Researcher: The target is a globin domain-containing protein from Anoplura, possibly a single domain of it: MGLENSKVIPMTSDDFENVQNSWKVVMQNAEENGMFIFKTFLEKHNYFSFFKKFENTPRDELYQNQVFKNHAANIIQAIDNVILNLDNEALIKSELTALGKMHKKRKITEQQFEELKIVILEILDDVFKLPEDVLKAWSKTLNNAFVFVFDGLAMGE

The starting minibinder is: MNEEDLSYLDLFNRLFQASVDFERYLRRNPEPSEEGRRVEAEYERRVAELEARMEAAAERDDDPDI

Here is the predicted structure of the unmutated complex.
Amino acid sequence: MGLENSKVIPMTSDDFENVQNSWKVVMQNAEENGMFIFKTFLEKHNYFSFFKKFENTPRDELYQNQVFKNHAANIIQAIDNVILNLDNEALIKSELTALGKMHKKRKITEQQFEELKIVILEILDDVFKLPEDVLKAWSKTLNNAFVFVFDGLAMGE
Amino acid sequence: MNEEDLSYLDLFNRLFQASVDFERYLRRNPEPSEEGRRVEAEYERRVAELEARMEAAAERDDDPDI
């Protein structure tokens, strides 16, 4: 018997298009937007102490710190990979479950992922001024992606 | 171990893209061929390399990959 993940929220083709089209706007300035998302997340939740390689970098020099820049670029690229492949749930499930397994080893929990989801949604709303129906599609997308990550966290070695 | 200092998330993104590229190749080239076998072998080699580096990266005491 195959068990489907009932926590996944069904998405329509309009939902996919809304997310993918709005994401193109964000990716026009991917490096800057990635750094903004990551900095906002670290500031809102006081998580700079998790990142020893730049925790003491002055905030006005942060965007020039190569370790910070690389991590932010990796976050935006991970989101881009998911968004560009929304029609391939099997691939997304497999890859994000694997990601979750590794975060268990590094002691990252559902809380940090949920907090990141909220920061992303807030920026899409406040900075990009996306309409409510597009924000709802984003909320479904991020929820579904994180269900797979959380499944991986539960499996963690 | 690898001399490269790539983070787990960097390696994850590279693996994701490699899988996307291979699936795209298969979609465009549905019939078996000698080229297809070479592409698949290279993909499998790339996956094995990346997975080994991801395991090494996951064991390092580095900053988190959130």

All structures and binding outcomes here come from computation, not measurement.

How does F12L+N13S in the binder's first helix fare?

Modeller: It is predicted to destabilize the complex severely, and no reliable pose emerges. The binder's Phe12 packs against target Glu95 and Leu99, while its Asn13 hydrogen-bonds to target Asn81 and the backbone of Asn74 and Ala78. Smaller side chains probably cannot reach as well, though either swap could be responsible.

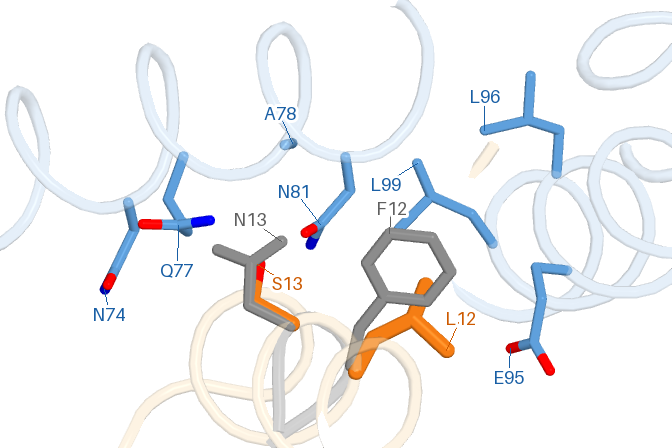
F12L+N13S overlaid on the parent's pose near target Asn74, Ala78, Asn81, Glu95 and Leu99, with old side chains gray, new ones orange and target residues blue. In every panel, a dashed line is a polar contact in that particular model; the description keeps to bonds found in a majority of the models.

Researcher: What about D10A+D65S?

Modeller: This candidate outperforms in silico and becomes the parent. Ala10 only grazes target Asn74, where Asp10 packed. In the binder's tail, Ser65 gives up the aspartate's salt bridge to target Arg106. Lost contacts do not explain a gain, although alanine generally suits a helix better than aspartate.

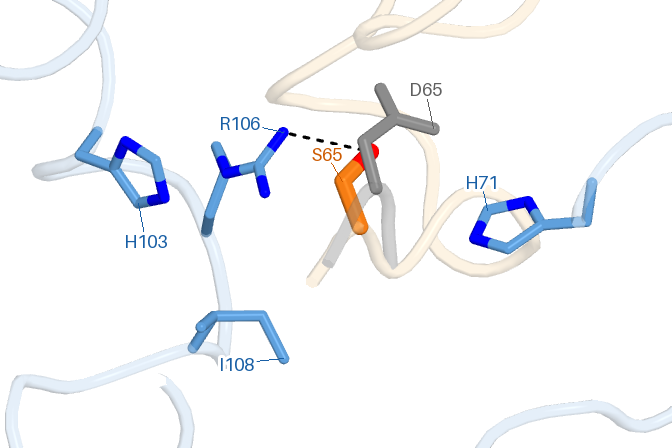
D65S beside target His71, His103, Arg106 and Ile108.

Researcher: And F12R+F16V, back in the first helix?

Modeller: The pair is predicted to be highly damaging, leaving no dependable pose. The binder's Phe12 lies against target Leu96 and Leu99, and its Phe16 against Val82, Leu91 and their neighbours. Arginine would bring charge to those greasy surfaces, and valine would cover much less than a ring.

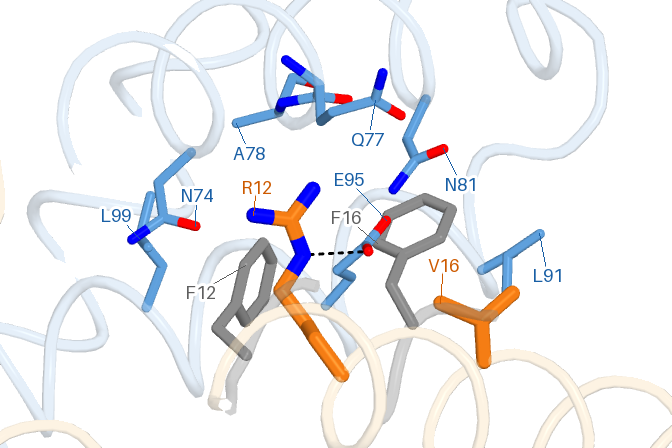
F12R+F16V with target Asn81, Leu91, Glu95 and Leu99.

Researcher: What does V20A+E23S do, further along that helix?

Modeller: It is predicted to stabilize the complex, and both swaps carry forward. Ala20, like valine, just brushes target Asn85 and Leu91, and Ser23 keeps the hydrogen bond to target Asn88. The binder's Asn13 gains a backbone hydrogen bond to target Asn81, though some contacts elsewhere disappear. Smaller side chains may let the helix settle more comfortably.

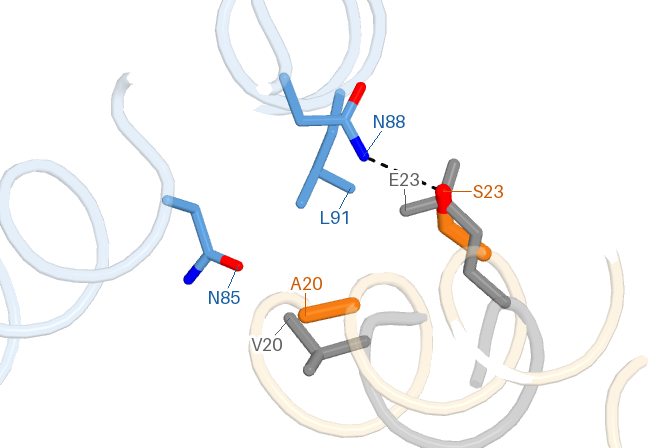
V20A+E23S near target Asn85, Asn88 and Leu91.

Researcher: How does R27K+S65D compare?

Modeller: It is predicted to be tolerated, with no real gain, so the parent stays. Binder position 27 hardly reaches the target with either residue. In this parent, Ser65 hydrogen-bonds to target His103 and Arg106, whereas Asp65 makes only glancing contact. Those bonds therefore seem dispensable.

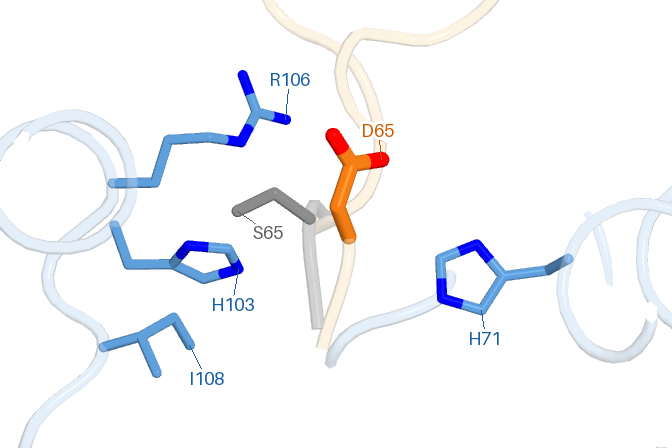
S65D near target His71, His103 and Arg106.

Researcher: What happens with L15F+I66V?

Modeller: It underperforms in silico and is dropped. Phe15 packs on target Glu95, which leucine only skimmed. At the binder's tip, Val66 meets target Phe113 in place of the isoleucine's partners, Phe41 and Gln112. The shorter residue may fit that hydrophobic region less well, but the swaps are not separated.

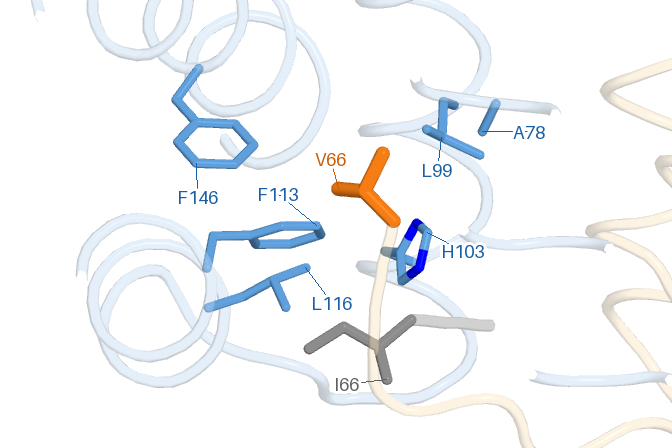
I66V near target Leu99, Phe113 and Leu116, with the old binder laid onto the new pose.

Researcher: And S19D+A58L, one swap in each helix?

Modeller: This is predicted to be advantageous, and it becomes the parent. Leu58 packs on target Met102, a natural hydrophobic pairing, while the binder's Asp63 gains a salt bridge to target Arg106. Asp19 loses the serine's hydrogen bond to target Glu95 and puts like charges close together. That looks unfavorable, so leucine is the easier explanation, though neither swap is tested alone.

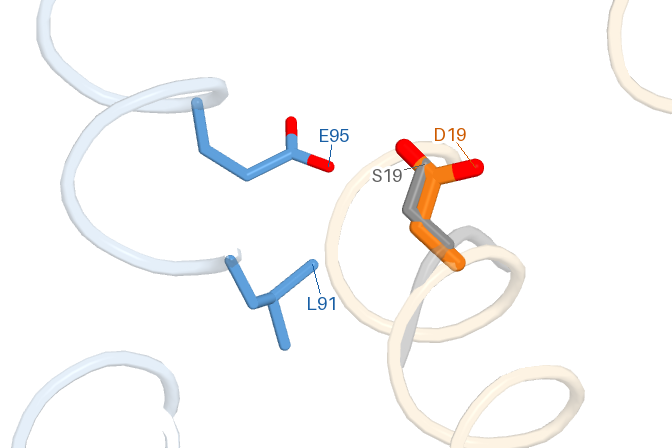
S19D beside target Leu91 and Glu95.

Researcher: What comes of F12E+L58A?

Modeller: The candidate underperforms badly in silico, with no trustworthy pose. Ala58 removes the leucine's packing on target Met102, but earlier parents docked with alanine there. That points toward Glu12, which replaces a ring with a negative charge beside target Glu95 and Leu99.

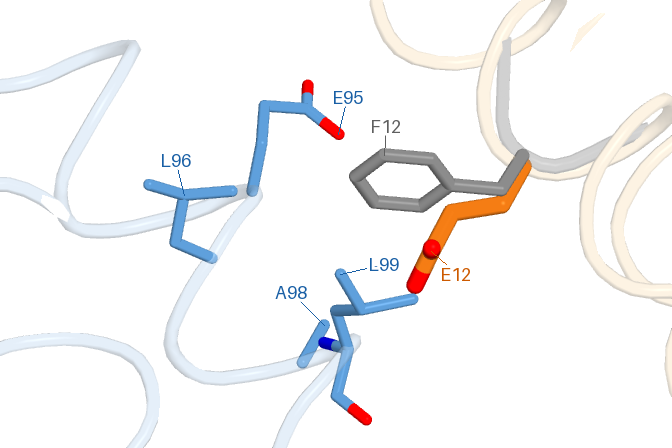
F12E laid onto the parent's pose, with target Glu95, Leu96, Ala98 and Leu99.

Researcher: How about Q17R+D21A in the first helix?

Modeller: It is predicted to be neutral, and the parent is kept. Arg17 only grazes target Gln77 and Asn81, little more than glutamine did, and binder position 21 has no lasting contact either way. Both appear to lie outside the core of the interface.

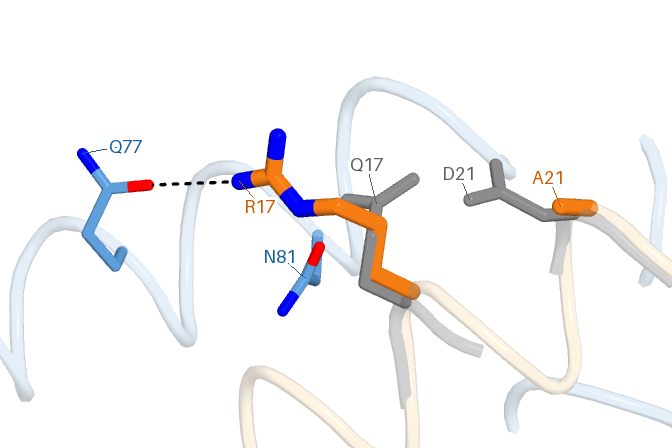
Q17R+D21A with target Gln77 and Asn81.

Researcher: And L58I+S65Q?

Modeller: These swaps are predicted to be tolerated, without displacing the parent. Ile58 preserves the packing on target Met102, which Gln65 also reaches. The binder's tail trades salt bridges with target Lys53 and Arg106 for backbone hydrogen bonds and packing on Phe50 and Phe51. It seems to have several comparable arrangements.

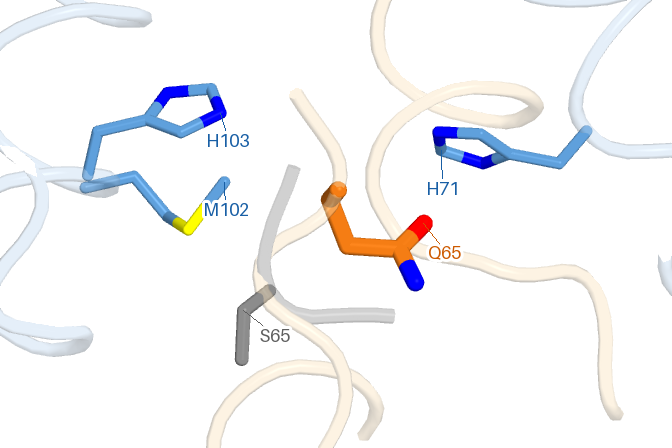
S65Q near target His71, Met102 and His103, with the old binder laid onto the new pose.

Researcher: What does A10N+D19Q give?

Modeller: It is predicted to destabilize the complex, so it is set aside. Asn10 hydrogen-bonds to target Asn74, and Gln19 replaces the charge repulsion with a hydrogen bond to target Glu95. Both look helpful locally, but the tail loses its salt bridges to target Lys53 and Arg106. The previous candidate lost those without penalty, so the contacts leave this unexplained.

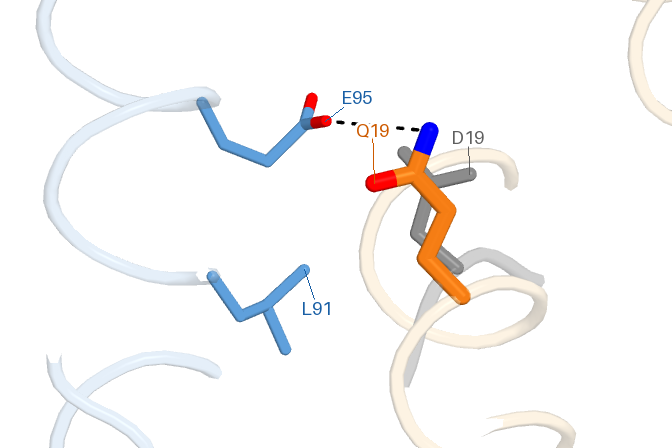
D19Q beside target Leu91 and Glu95.

Researcher: What about F16S+D62W?

Modeller: The prediction is that it is severely damaging, and no convincing pose remains. The binder's Phe16 covers target Val82, Leu91 and Ile92, which a small polar serine could hardly do. Trp62 also removes the tail's salt bridge to target Lys53. Since that bridge has been expendable, the lost ring is the likelier cause.

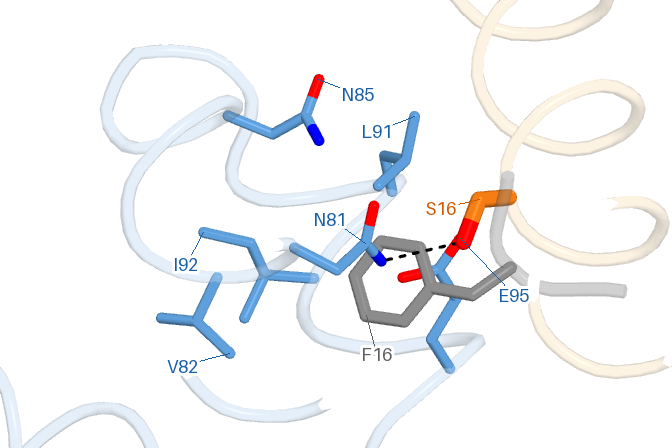
F16S with target Asn81, Val82, Asn85, Leu91, Ile92 and Glu95.

Researcher: How does A10S+L58K do?

Modeller: It underperforms by a wide margin in silico. The binder shifts, neither new residue holds a steady contact, and the tail's salt bridges vanish. Lys58 gives up the packing on target Met102 and may be repelled by nearby Lys105 and Arg106, although Ser10 could contribute too.

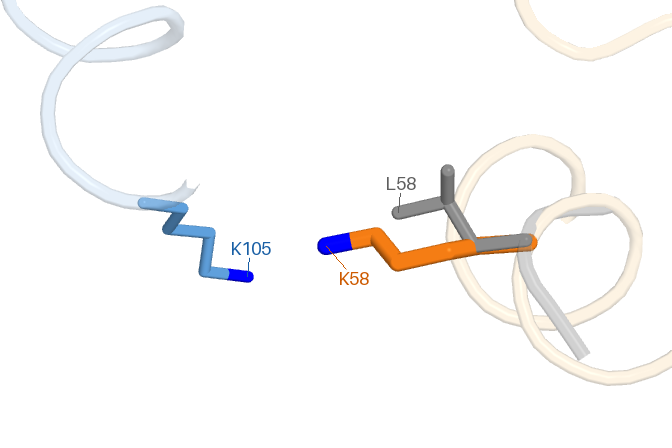
L58K near target Lys105, with the old binder laid onto the new pose.

Researcher: And F16A+L58D?

Modeller: The complex is predicted to be strongly destabilized, with no credible pose. Ala16 strips the ring from the target patch around Val82 and Leu91, while Asp58 puts a charge where leucine met target Met102. Hydrophobic packing is presumably lost in both places.

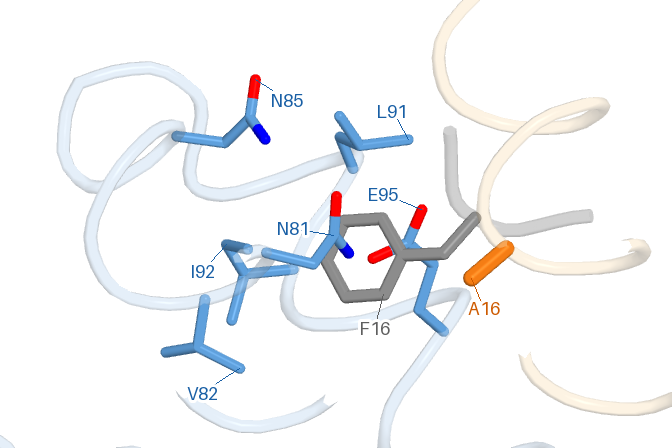
F16A with target Val82, Leu91, Ile92 and Glu95.

Researcher: What is the result for N13Q+D19F?

Modeller: It is predicted to be very damaging, and the pose becomes unreliable. Glutamine keeps the amide of the binder's Asn13, but its extra length may misalign the hydrogen bonds to target Asn74, Ala78 and Asn81. Phe19 also adds bulk beside target Glu95, so the blame cannot be assigned.

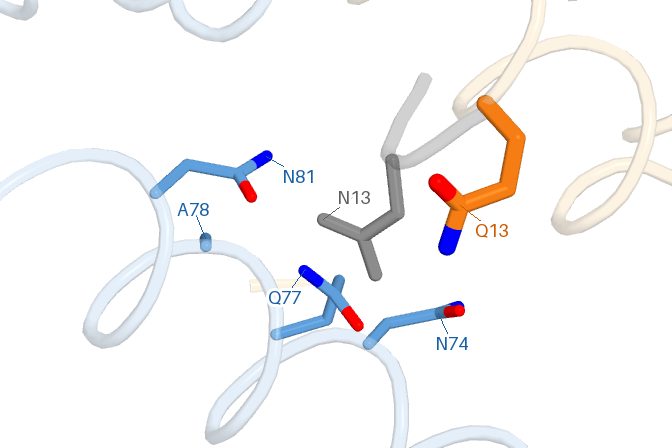
N13Q with target Asn74, Gln77, Ala78 and Asn81.

Researcher: And A10E+D19S?

Modeller: It underperforms in silico, and the parent stands. Glu10 packs on target Asn74 and Ser19 regains the hydrogen bond to target Glu95, while the tail's salt bridges are lost. As with A10N+D19Q, added polar contact brings no predicted benefit, and the cost could come from either position.

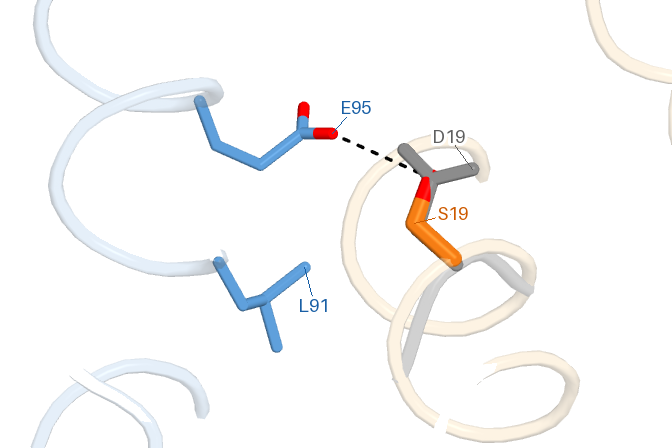
D19S beside target Leu91 and Glu95.

Researcher: Which design comes out best overall?

Modeller: The one carrying D10A+S19D+V20A+E23S+A58L+D65S, which far outperforms the start in silico and has a confidently predicted interface: MNEEDLSYLALFNRLFQADADFSRYLRRNPEPSEEGRRVEAEYERRVAELEARMEAALERDDDPSI

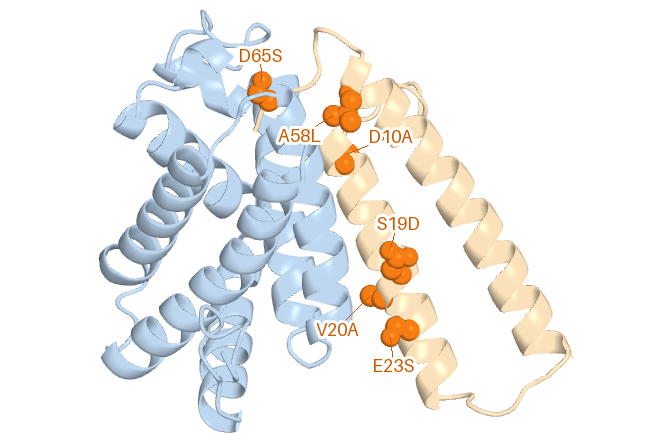
The final complex, with the target pale blue, the binder pale orange and side chains that differ from the start as orange spheres.

Researcher: So what does this target want from a binder?

Modeller: The predictions favor a helix with Phe12 against target Glu95 and Leu99, Phe16 against Val82, Leu91 and Ile92, and Asn13 between them, hydrogen-bonding to Asn81 and the target backbone. Every candidate altering one of these loses its pose, though always alongside another swap. Binder Tyr8 and Leu9 extend this face toward target Met102 and Ile75.

They also favor leucine or isoleucine at binder position 58, against target Met102, and keeping Ile66 among target Phe41, Phe50 and Phe51. The best design has small residues at binder positions 10, 20 and 23, with Ser23 bonding to target Asn88. Its Asp19 sits beside target Glu95 despite the like charge, and its own contribution is unresolved. Binder positions 17, 21, 27 and 65 appear permissive.

The predictions argue against shrinking or charging the two phenylalanines, resizing Asn13, putting charge at position 58, or assuming that an extra hydrogen bond makes a better design.